# Fitting a nanobody to an Enterobacterales antitoxin

A tryptophan sits on a strand of this antitoxin from Enterobacterales, offering a binder its broad aromatic face. The same site takes in a phenylalanine on a helix and an acidic loop. Here a script makes replacements in a nanobody against that site, and each design is compared with the baseline, the best design so far. All structures and binding effects are inferred by computation, not observed in experiments.

Target sequence: MTIMKTKYIVIIQRAWRNDSGIGIIYSSDQIGFDKRDKAIAHGFKLGEGDDFNIGVLVNDRLVSIDWMNKPVDTEPHVLREAEEQLCLI

Starting nanobody: QVQLVESGGGLVQAGGSLRLSCTASGRTYGIEAMAWFRQAPGKEREFLATVIWDSGSTYYMDSVKGRFTISRDKGKNTVYLQMDSLKPEDTAVYYCTAYVGDYRSRNYWGQGTQVTVSS

Here is the predicted structure of the unmutated complex.
């Protein structure tokens, strides 16, 4: 029987722009929490109320980027990009 | 586009209680969360508590858990902070903030209300 292990991390997104294009930089202190509310509180502390998202990890794979408790990005290409930048894969 | 007004601050003796309020006005239908912070002189701004607007879920920093209670009234677009068992260390300017809009959220901040706890 496979156990689904869910963790929550704080993700900071920053837009970038240069002559080659535009995109998003993803960063995280990678502190994992077993409860969403703890990750949300950490995001408020870390960003002092500024922009942050919650990365939802299931079995160490990013399955959504949430605003608080609402999924806002579940597109596989976006999640893979974030995973690569965050060195989760 | 959103204005936040805190009220309820003041001078209180140690062991006393105060209730802070923060009312949002303007384009408020997109409020996703509201939170309380404080900043004491010479210190960094400190997160205290948050409430998720739709679910009512709350989270508190350990320093205030059990003494402070966050609550909200969705109909009035108001968040409250009930502060009990106040200590001189709670002396600070208290700020509310609101996450409003789409999932890329904009944080709006109030002007702050002073709480002074005398020994």
């Amino acid at each position: 029987m496979t156990i689904m292990k869910t963790k929550y991390i704080v993700i900071i997104q920053r837009a970038w722009r240069n002559d080659s294009g535009i995109g998003i930089i993803y960063s995280s202190d990678q502190i994992g929490f077993d409860k969403r509310d703890k990750a949300i509180a950490h995001g408020f502390k870390l960003g002092e109320g500024d922009d942050f998202n919650i990365g939802v990890l299931v079995n160490d794979r990013l399955v959504s980027i949430d605003w608080m408790n609402k999924p806002v990005d579940t597109e596989p290409h976006v999640l893979r990009e974030a995973e690569e930048q965050l060195c989760l894969i | 586009q959103v204005q936040l007004v805190e009220s309820g601050g003041g001078l209180v003796q140690a062991g006393g209680s105060l209730r802070l309020s923060c009312t949002a006005s303007g384009r408020t239908y997109g409020i996703e969360a509201m939170a309380w912070f404080r900043q004491a002189p010479g210190k960094e701004r400190e997160f205290l508590a948050t409430v998720i607007w739709d679910s009512g879920s709350t989270y508190y920093m350990d320093s205030v858990k059990g003494r402070f209670t966050i609550s909200r009234d969705k109909g009035k677009n108001t968040v409250y902070l009930q502060m009990d068992s106040l200590k001189p260390e709670d002396t600070a300017v208290y700020y509310c903030t609101a996450y409003v809009g789409d999932y890329r959220s904009r944080n709006y901040w109030g002007q702050g209300t002073q709480v002074t706890v005398s020994s």

Numbering runs sequentially along each chain rather than following an antibody scheme. Replacements are always in the nanobody.

## Asn107Glu

Asn107, in CDR3, rests against the target's Gly49 and hydrogen-bonds to its backbone. Does glutamate push affinity up or down?

Prediction: Down. No reliable binding pose emerges. The target's loop carries Glu48, Asp50 and Asp51, so another negative charge is probably unwelcome.

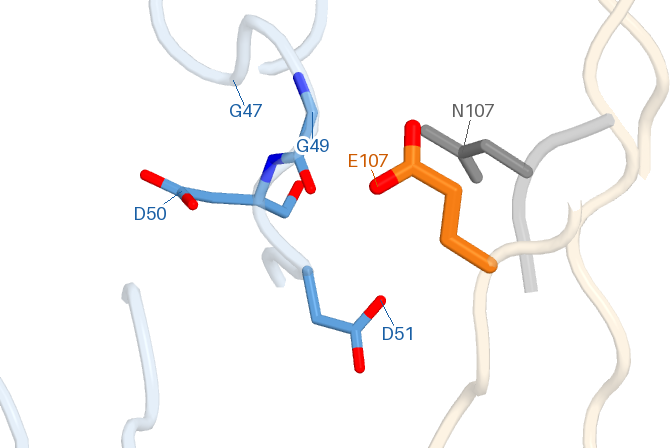
Asn107Glu beside the target's Gly49, Asp50 and Asp51, with the old side chain gray, the new one orange and target residues blue. Throughout, dashed lines are the polar contacts of just the one model drawn; the discussion ignores those that don't recur across predictions.

## Glu32Tyr and Tyr99Pro

Glu32, in CDR1, touches the target's Trp67. Tyr99, in CDR3, lies against the target's Phe44, Gly49 and Trp67, hydrogen-bonding to the Gly49 backbone. Weaker or stronger with both replaced?

Prediction: Much stronger, and this becomes the baseline. The nanobody shifts. Tyr32 hydrogen-bonds to the target's Asp37 and also contacts Ile40, Met68 and Asn69, while Pro99 nestles against Phe44, Trp67 and Met68. Framework Arg45 gains a salt bridge to the target's Asp50. Compact proline may allow a closer fit, but the two contributions cannot be separated.

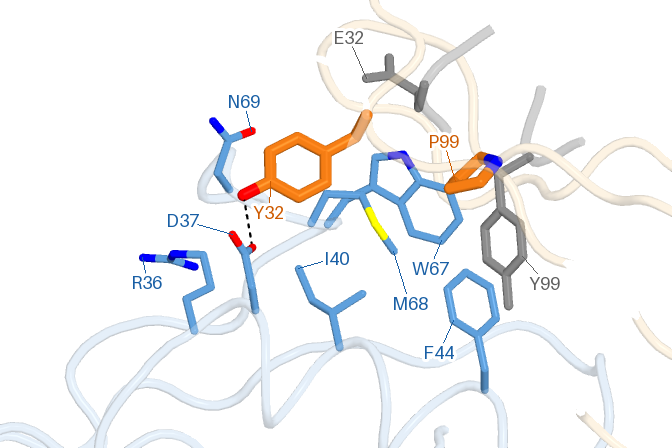
Tyr99Pro and Glu32Tyr with the target's Asp37, Ile40, Phe44, Trp67 and Met68.

## Ala35Ile and Arg106Lys

Ala35, in CDR1, meets the target's Phe44, while CDR3's Arg106 grazes Asp51 and Trp67. Is the nanobody improved by this pair?

Prediction: It appears not; binding worsens sharply. Ile35 still meets Phe44, but Lys106 has no lasting contact, and the pose moves, separating Tyr32 from the target's Asp37. Isoleucine may be too bulky, though lysine could share the blame.

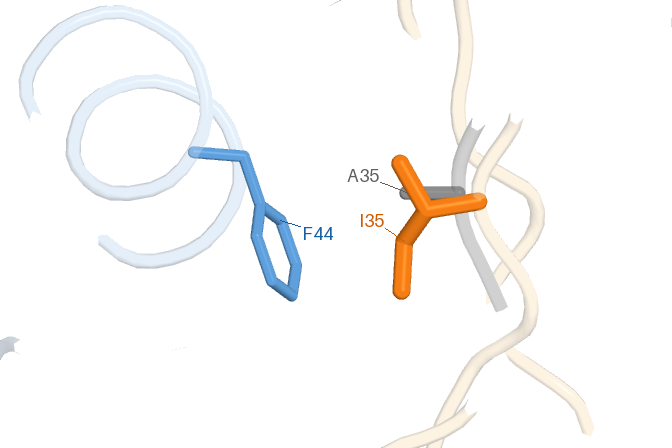
Ala35Ile next to the target's Phe44.

## Pro99Ile

Pro99 sits among the target's Phe44, Trp67 and Met68. Any binding penalty from isoleucine?

Prediction: Yes, a large one, with no dependable pose. Being hydrophobic is evidently not enough. Isoleucine branches close to the backbone and may fit this space poorly.

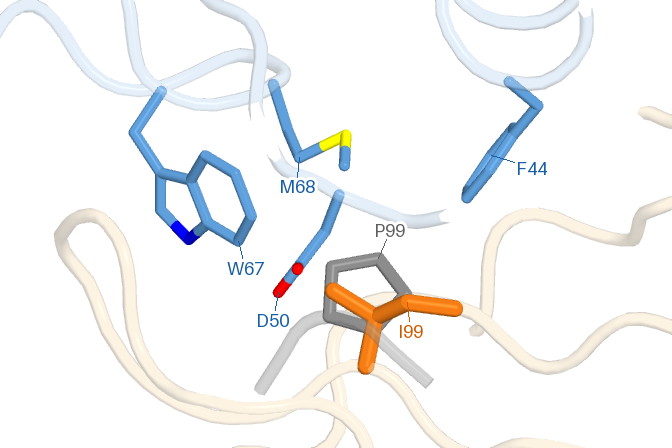
Pro99Ile among the target's Phe44, Trp67 and Met68.

## Tyr59Asp and Pro99Met

Tyr59, in CDR2, lies along the target's helix at Asp37, Lys38 and Ala41, and Pro99 touches Phe44, Trp67 and Met68. Do these replacements move affinity up or down?

Prediction: Neither direction, it seems, so the baseline stays. Asp59 forms a salt bridge with the target's Lys45. Met99 keeps proline's partners and adds the target's Phe52, but the nanobody's Arg45 loses its salt bridge. Flexible methionine may adapt to the space, or gains and losses may cancel.

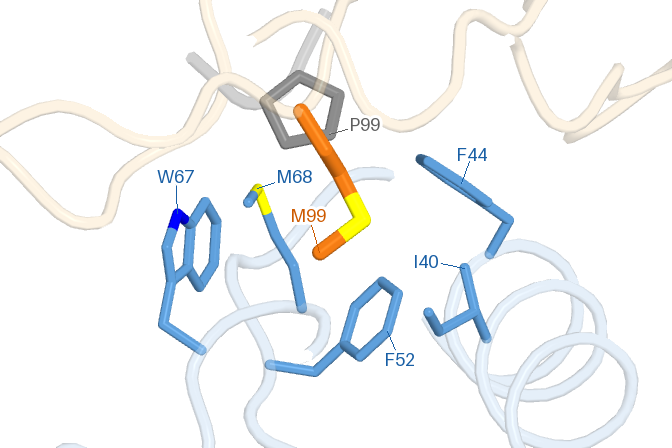
Pro99Met with the target's Phe44, Phe52, Trp67 and Met68.

## Asn107Leu

In the current pose, Asn107 hydrogen-bonds to the target's Asp51 through both backbone and side chain. Weaker or stronger with leucine?

Prediction: Stronger, and Leu107 joins the baseline. The backbone bond survives, and the side chain now reaches the target's Phe44, Gly49 and Trp67. Covering nonpolar surface is probably worth more than the lost polar contact.

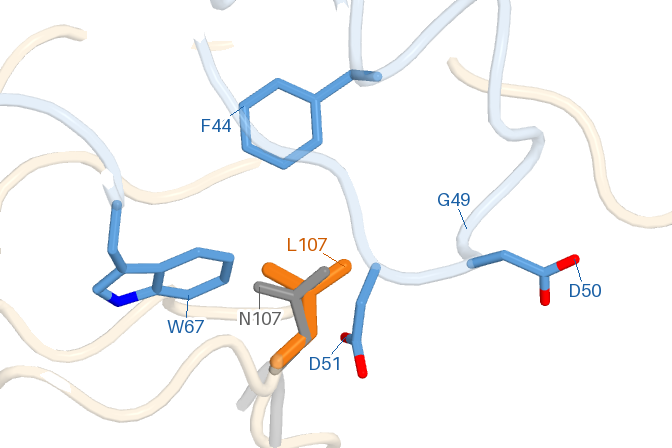
Asn107Leu with the target's Phe44, Gly49, Asp51 and Trp67.

## Tyr32Glu and Leu107Gln

Tyr32 spans the target's Asp37, Ile40, Met68 and Asn69, while Leu107 covers Phe44, Gly49 and Trp67. Do two polar replacements improve the nanobody?

Prediction: It appears not; binding weakens. Glu32 retains only the target's Met68. Gln107 gains a hydrogen bond to the target's Asp50 backbone but leaves the aromatic rings. Lost packing at either position could be responsible.

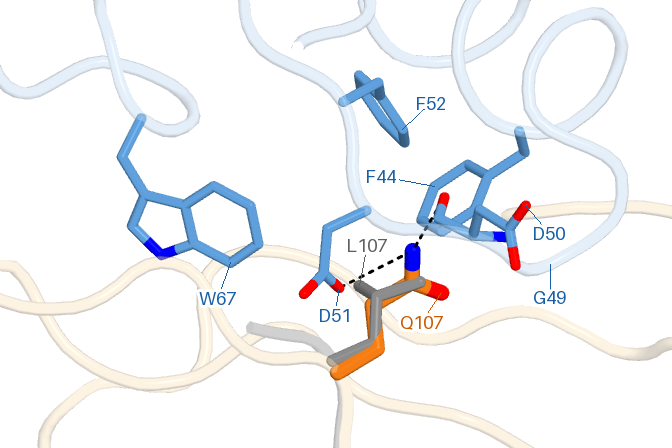
Leu107Gln near the target's Phe44, Asp50, Asp51 and Trp67.

## Ala35Ser and Ser105Arg

Ala35 touches the target's Phe44. Ser105, in CDR3, leans on the target's Trp67 and hydrogen-bonds to Asn53. Is there a binding cost to replacing both?

Prediction: Yes, a penalty. Arg105 keeps the target's Trp67, reaches Val72 and forms a salt bridge with Asp73, but the Asn53 bond goes and Ser35 only brushes Phe44. An exposed salt bridge may not repay those losses.

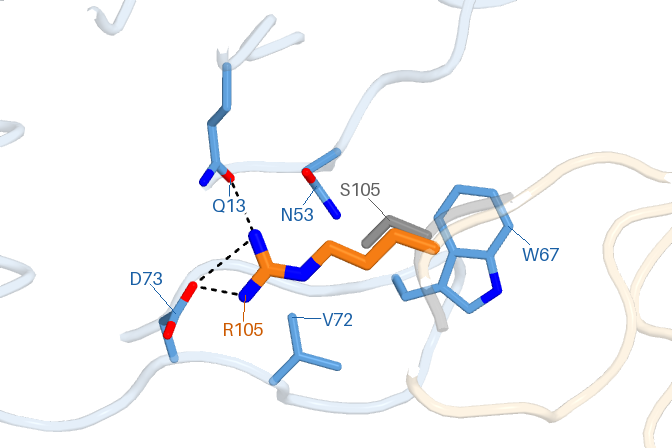
Ser105Arg with the target's Asn53, Trp67, Val72 and Asp73.

## Thr50Tyr and Asp102Phe

Thr50, in CDR2, sits against the target's Ala41 and Phe44, while CDR3's Asp102 skims Trp67. Do two aromatic rings send affinity up or down?

Prediction: Far down, with no trustworthy pose. Tyrosine may crowd the helix where threonine fits, though the phenylalanine cannot be cleared.

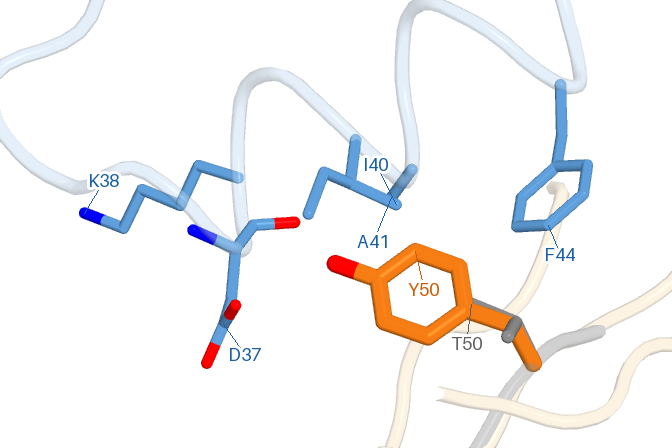
Thr50Tyr laid onto the baseline's pose, beside the target's Ala41 and Phe44.

## Tyr32Ala and Leu107Tyr

Tyr32 hydrogen-bonds to the target's Asp37 and touches its Ile40, Met68 and Asn69. Leu107 meets the target's Phe44, Gly49 and Trp67. Weaker or stronger when one shrinks and the other grows?

Prediction: Much weaker. The model finds no convincing pose. Alanine could leave a gap, tyrosine could overfill leucine's place, or both.

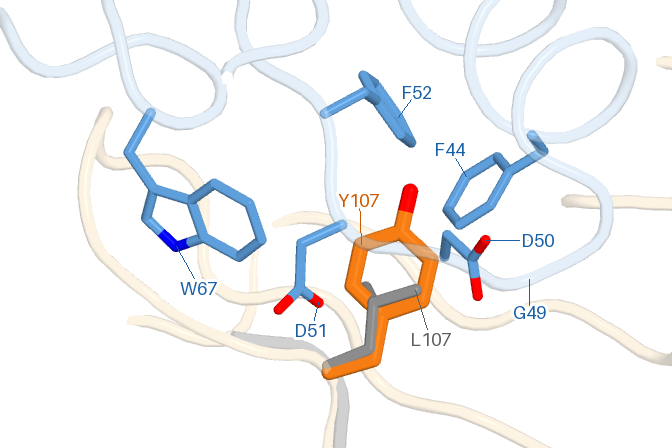
Leu107Tyr laid onto the baseline's pose, near the target's Phe44, Gly49 and Trp67.

## Pro99Leu and Arg106Lys

In this baseline, Pro99 contacts the target's Trp67 and Met68, and Arg106 lightly touches Asp51 and Trp67. Is the nanobody better for these replacements?

Prediction: It appears not; binding is far worse. Leu99 reaches the target's Phe44 and Phe52 but leaves Trp67, and Lys106 only grazes Asp51. The nanobody also loses the hydrogen bonds from its Val100 backbone to Trp67 and from Tyr32 to Asp37. Leucine may displace CDR3, although its effect is not isolated.

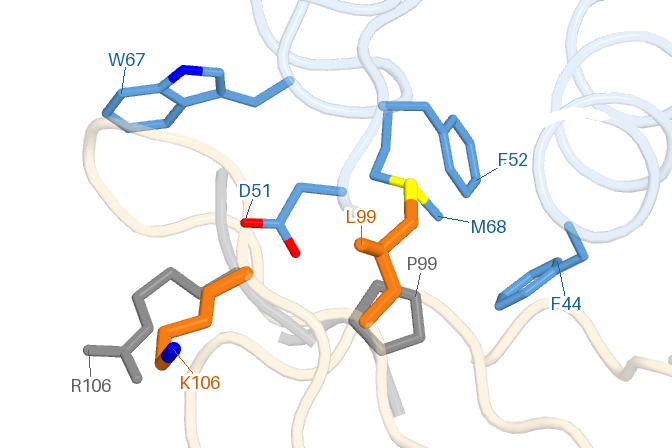
Pro99Leu and Arg106Lys with the target's Phe44, Asp51, Phe52, Trp67 and Met68.

## Tyr32Glu and Ser105Pro

Tyr32 links the target's Asp37 and Ile40 with Met68 and Asn69, while Ser105 contacts Asn53 and Trp67. Any binding penalty here?

Prediction: None, and no bonus either, so the baseline stands. Glu32 keeps the target's Met68 and Asn69, and Pro105 keeps Trp67. The nanobody's Ser55 now hydrogen-bonds to the target's Asp37, and its Ile52 meets Ile40. These contacts also arise in weaker designs, so proline may be what compensates, perhaps by stiffening CDR3.

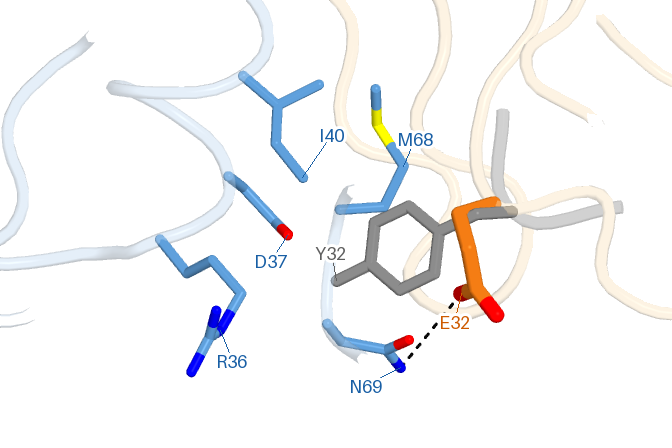
Tyr32Glu near the target's Asp37, Ile40, Met68 and Asn69.

## Asp102Glu and Leu107Asn

Asp102 hardly touches the target's Trp67, whereas Leu107 lies against Phe44, Gly49 and Trp67. Which way does this pair push affinity?

Prediction: Down. Glu102 remains peripheral. Asn107 hydrogen-bonds to the target's Gly49 backbone but gives up the aromatic contacts. That is the likelier cause, since leucine outperformed asparagine as a single replacement.

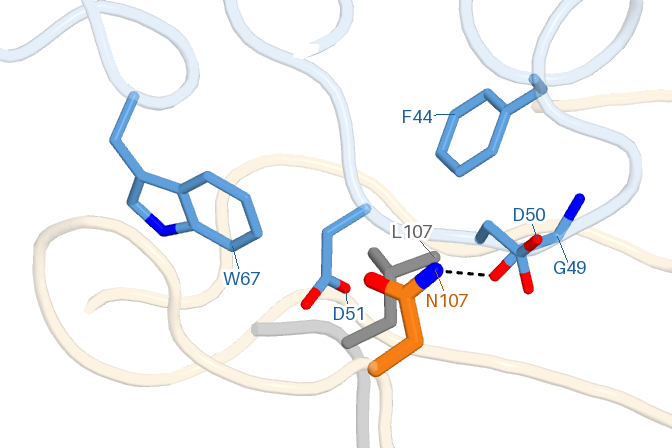
Leu107Asn with the target's Phe44, Gly49, Asp51 and Trp67.

## Leu107Lys

Besides its nonpolar contacts, Leu107 makes a backbone hydrogen bond to Asp51 in the target's acidic loop. Weaker or stronger with a positive charge?

Prediction: Weaker. Lys107 touches only the target's Asp50, without forming a salt bridge, and the nanobody's Arg45 loses its hold on the loop. Lysine seems to sacrifice leucine's packing while disturbing an existing charge pair.

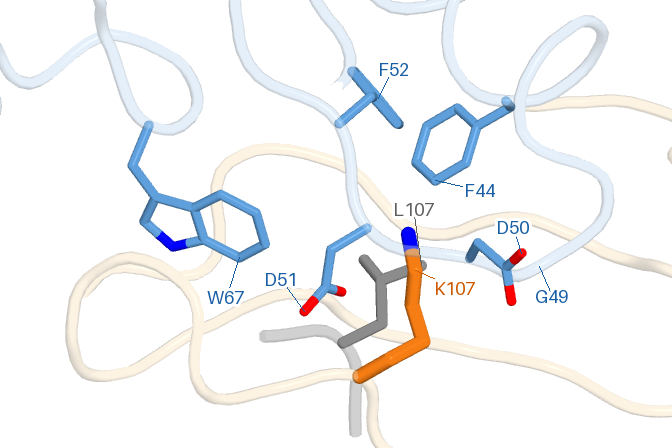
Leu107Lys beside the target's Phe44, Asp50, Asp51 and Trp67.

## Tyr32Phe and Arg104Met

Tyr32 hydrogen-bonds to the target's Asp37, and Arg104, in CDR3, brushes Trp67. Does this less polar pair improve the nanobody?

Prediction: It appears not; binding declines. Phe32 keeps the target's Met68 and Asn69 but loses Asp37 and Ile40, while Met104 makes a backbone hydrogen bond to Trp67. The missing hydroxyl is a plausible cause, though methionine may contribute.

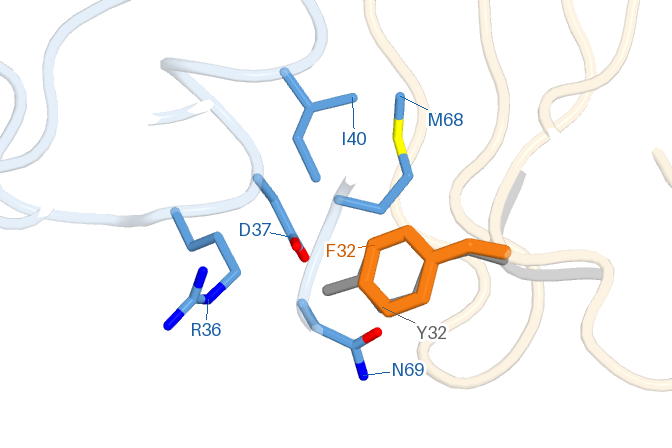
Tyr32Phe with the target's Asp37, Ile40, Met68 and Asn69.

## Tyr32Ile and Arg106Asp

Tyr32 reaches from the target's Met68 and Asn69 to its helix, and Arg106 sits loosely by Asp51 and Trp67. Any penalty from these replacements?

Prediction: Yes, binding suffers. Ile32 touches only the target's Met68, and Asp106 puts a negative charge near the target's Asp51. Reduced contact and repulsion probably both matter.

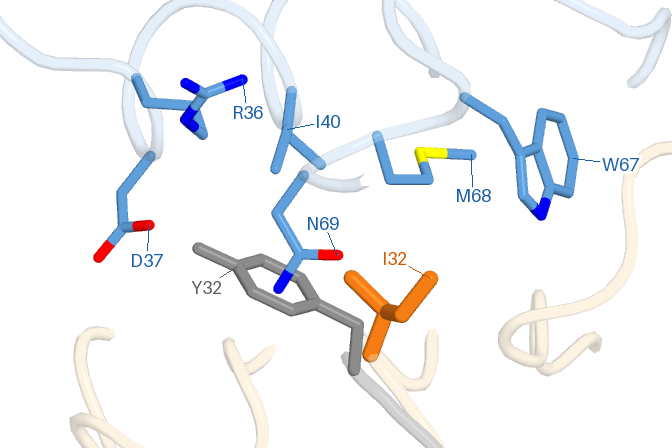
Tyr32Ile near the target's Asp37, Ile40, Met68 and Asn69.

## Gly101Val and Tyr103Lys

In CDR3, Gly101 makes a backbone hydrogen bond to the target's Lys70, while Tyr103 now has no consistent partner. Does affinity go up or down?

Prediction: Up, and both replacements enter the baseline. Val101 trades the hydrogen bond for packing against the target's Met68 and Lys70, while Leu107 slips off Phe44. Lys103 has no persistent contact. Valine's added surface is the more visible explanation, but lysine could help indirectly.

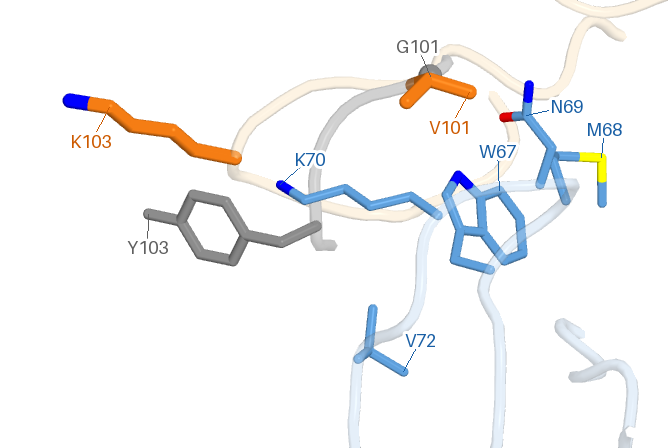
Gly101Val and Tyr103Lys near the target's Trp67, Met68, Lys70 and Val72.

## Tyr32Asp and Thr97Phe

Tyr32 still bonds to the target's Asp37, and Thr97, at the base of CDR3, just reaches Phe44. Weaker or stronger with this pair?

Prediction: Much weaker, without a credible pose. Aspartate is short and could be repelled by the target's Asp37, while phenylalanine may crowd Phe44. Either might suffice.

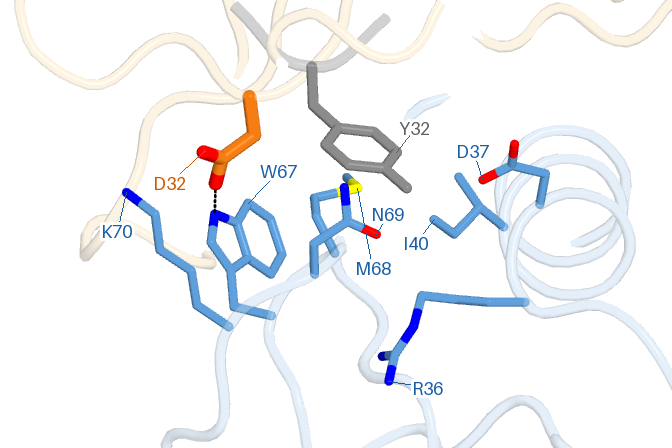
Tyr32Asp near the target's Asp37, Ile40, Met68 and Asn69.

## Pro99Leu and Arg106Lys on the Val101 and Lys103 baseline

Pro99 now touches the target's Phe44, Trp67 and Met68, and Arg106 still skims Asp51 and Trp67. Does the pair improve this version of the nanobody?

Prediction: It appears not; binding falls steeply, and no reliable pose remains. Leucine may fit poorly, but every design carrying Lys106 also fares badly, so the cause stays unresolved.

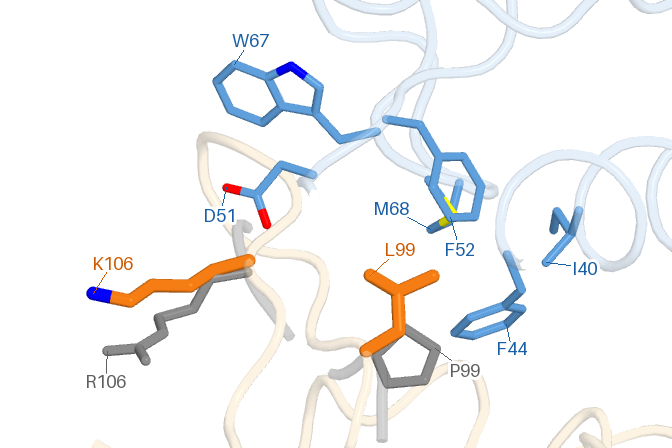
Pro99Leu and Arg106Lys with the target's Phe44, Asp51, Trp67 and Met68.

## The overall best design

The best design carries Glu32Tyr, Tyr99Pro, Gly101Val, Tyr103Lys and Asn107Leu. It is predicted to bind far better than the starting nanobody, and its interface is modelled with confidence.

Final sequence: QVQLVESGGGLVQAGGSLRLSCTASGRTYGIYAMAWFRQAPGKEREFLATVIWDSGSTYYMDSVKGRFTISRDKGKNTVYLQMDSLKPEDTAVYYCTAPVVDKRSRLYWGQGTQVTVSS

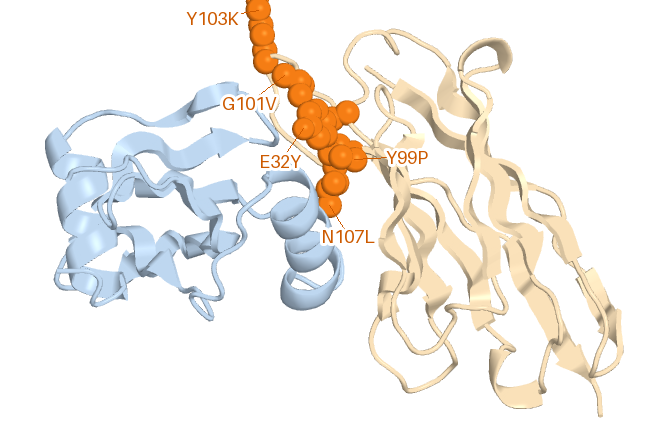
The final complex, with the target pale blue, the nanobody pale orange and side chains that differ from the start as orange spheres.

## What this target wants from a binder

The predictions favor close nonpolar packing on the target's Phe44, Trp67 and Met68. Proline at nanobody position 99 touches all three, with methionine tolerated in one paired design. Leucine at 107 covers Trp67 while its backbone bonds to Asp51, and it beats the polar and charged alternatives. Valine at 101, introduced with Lys103, extends the packing to Lys70.

Along the target's helix, the predictions favor tyrosine at nanobody position 32, which combines packing with a hydrogen bond to Asp37, although glutamate holds level when paired with Pro105. The nanobody's small Ala35 and Thr50 and its framework Phe37 and Phe47 surround the target's Phe44, while its Arg45 pairs with the target's Asp50.

The predictions argue against isoleucine at 99 and acidic side chains at 106 or 107, beside the acidic loop. Paired replacements also caution against bulk at 35, 50 and 97, leucine at 99 and lysine at 106. Here, a new salt bridge or hydrogen bond seldom appears to make up for lost packing.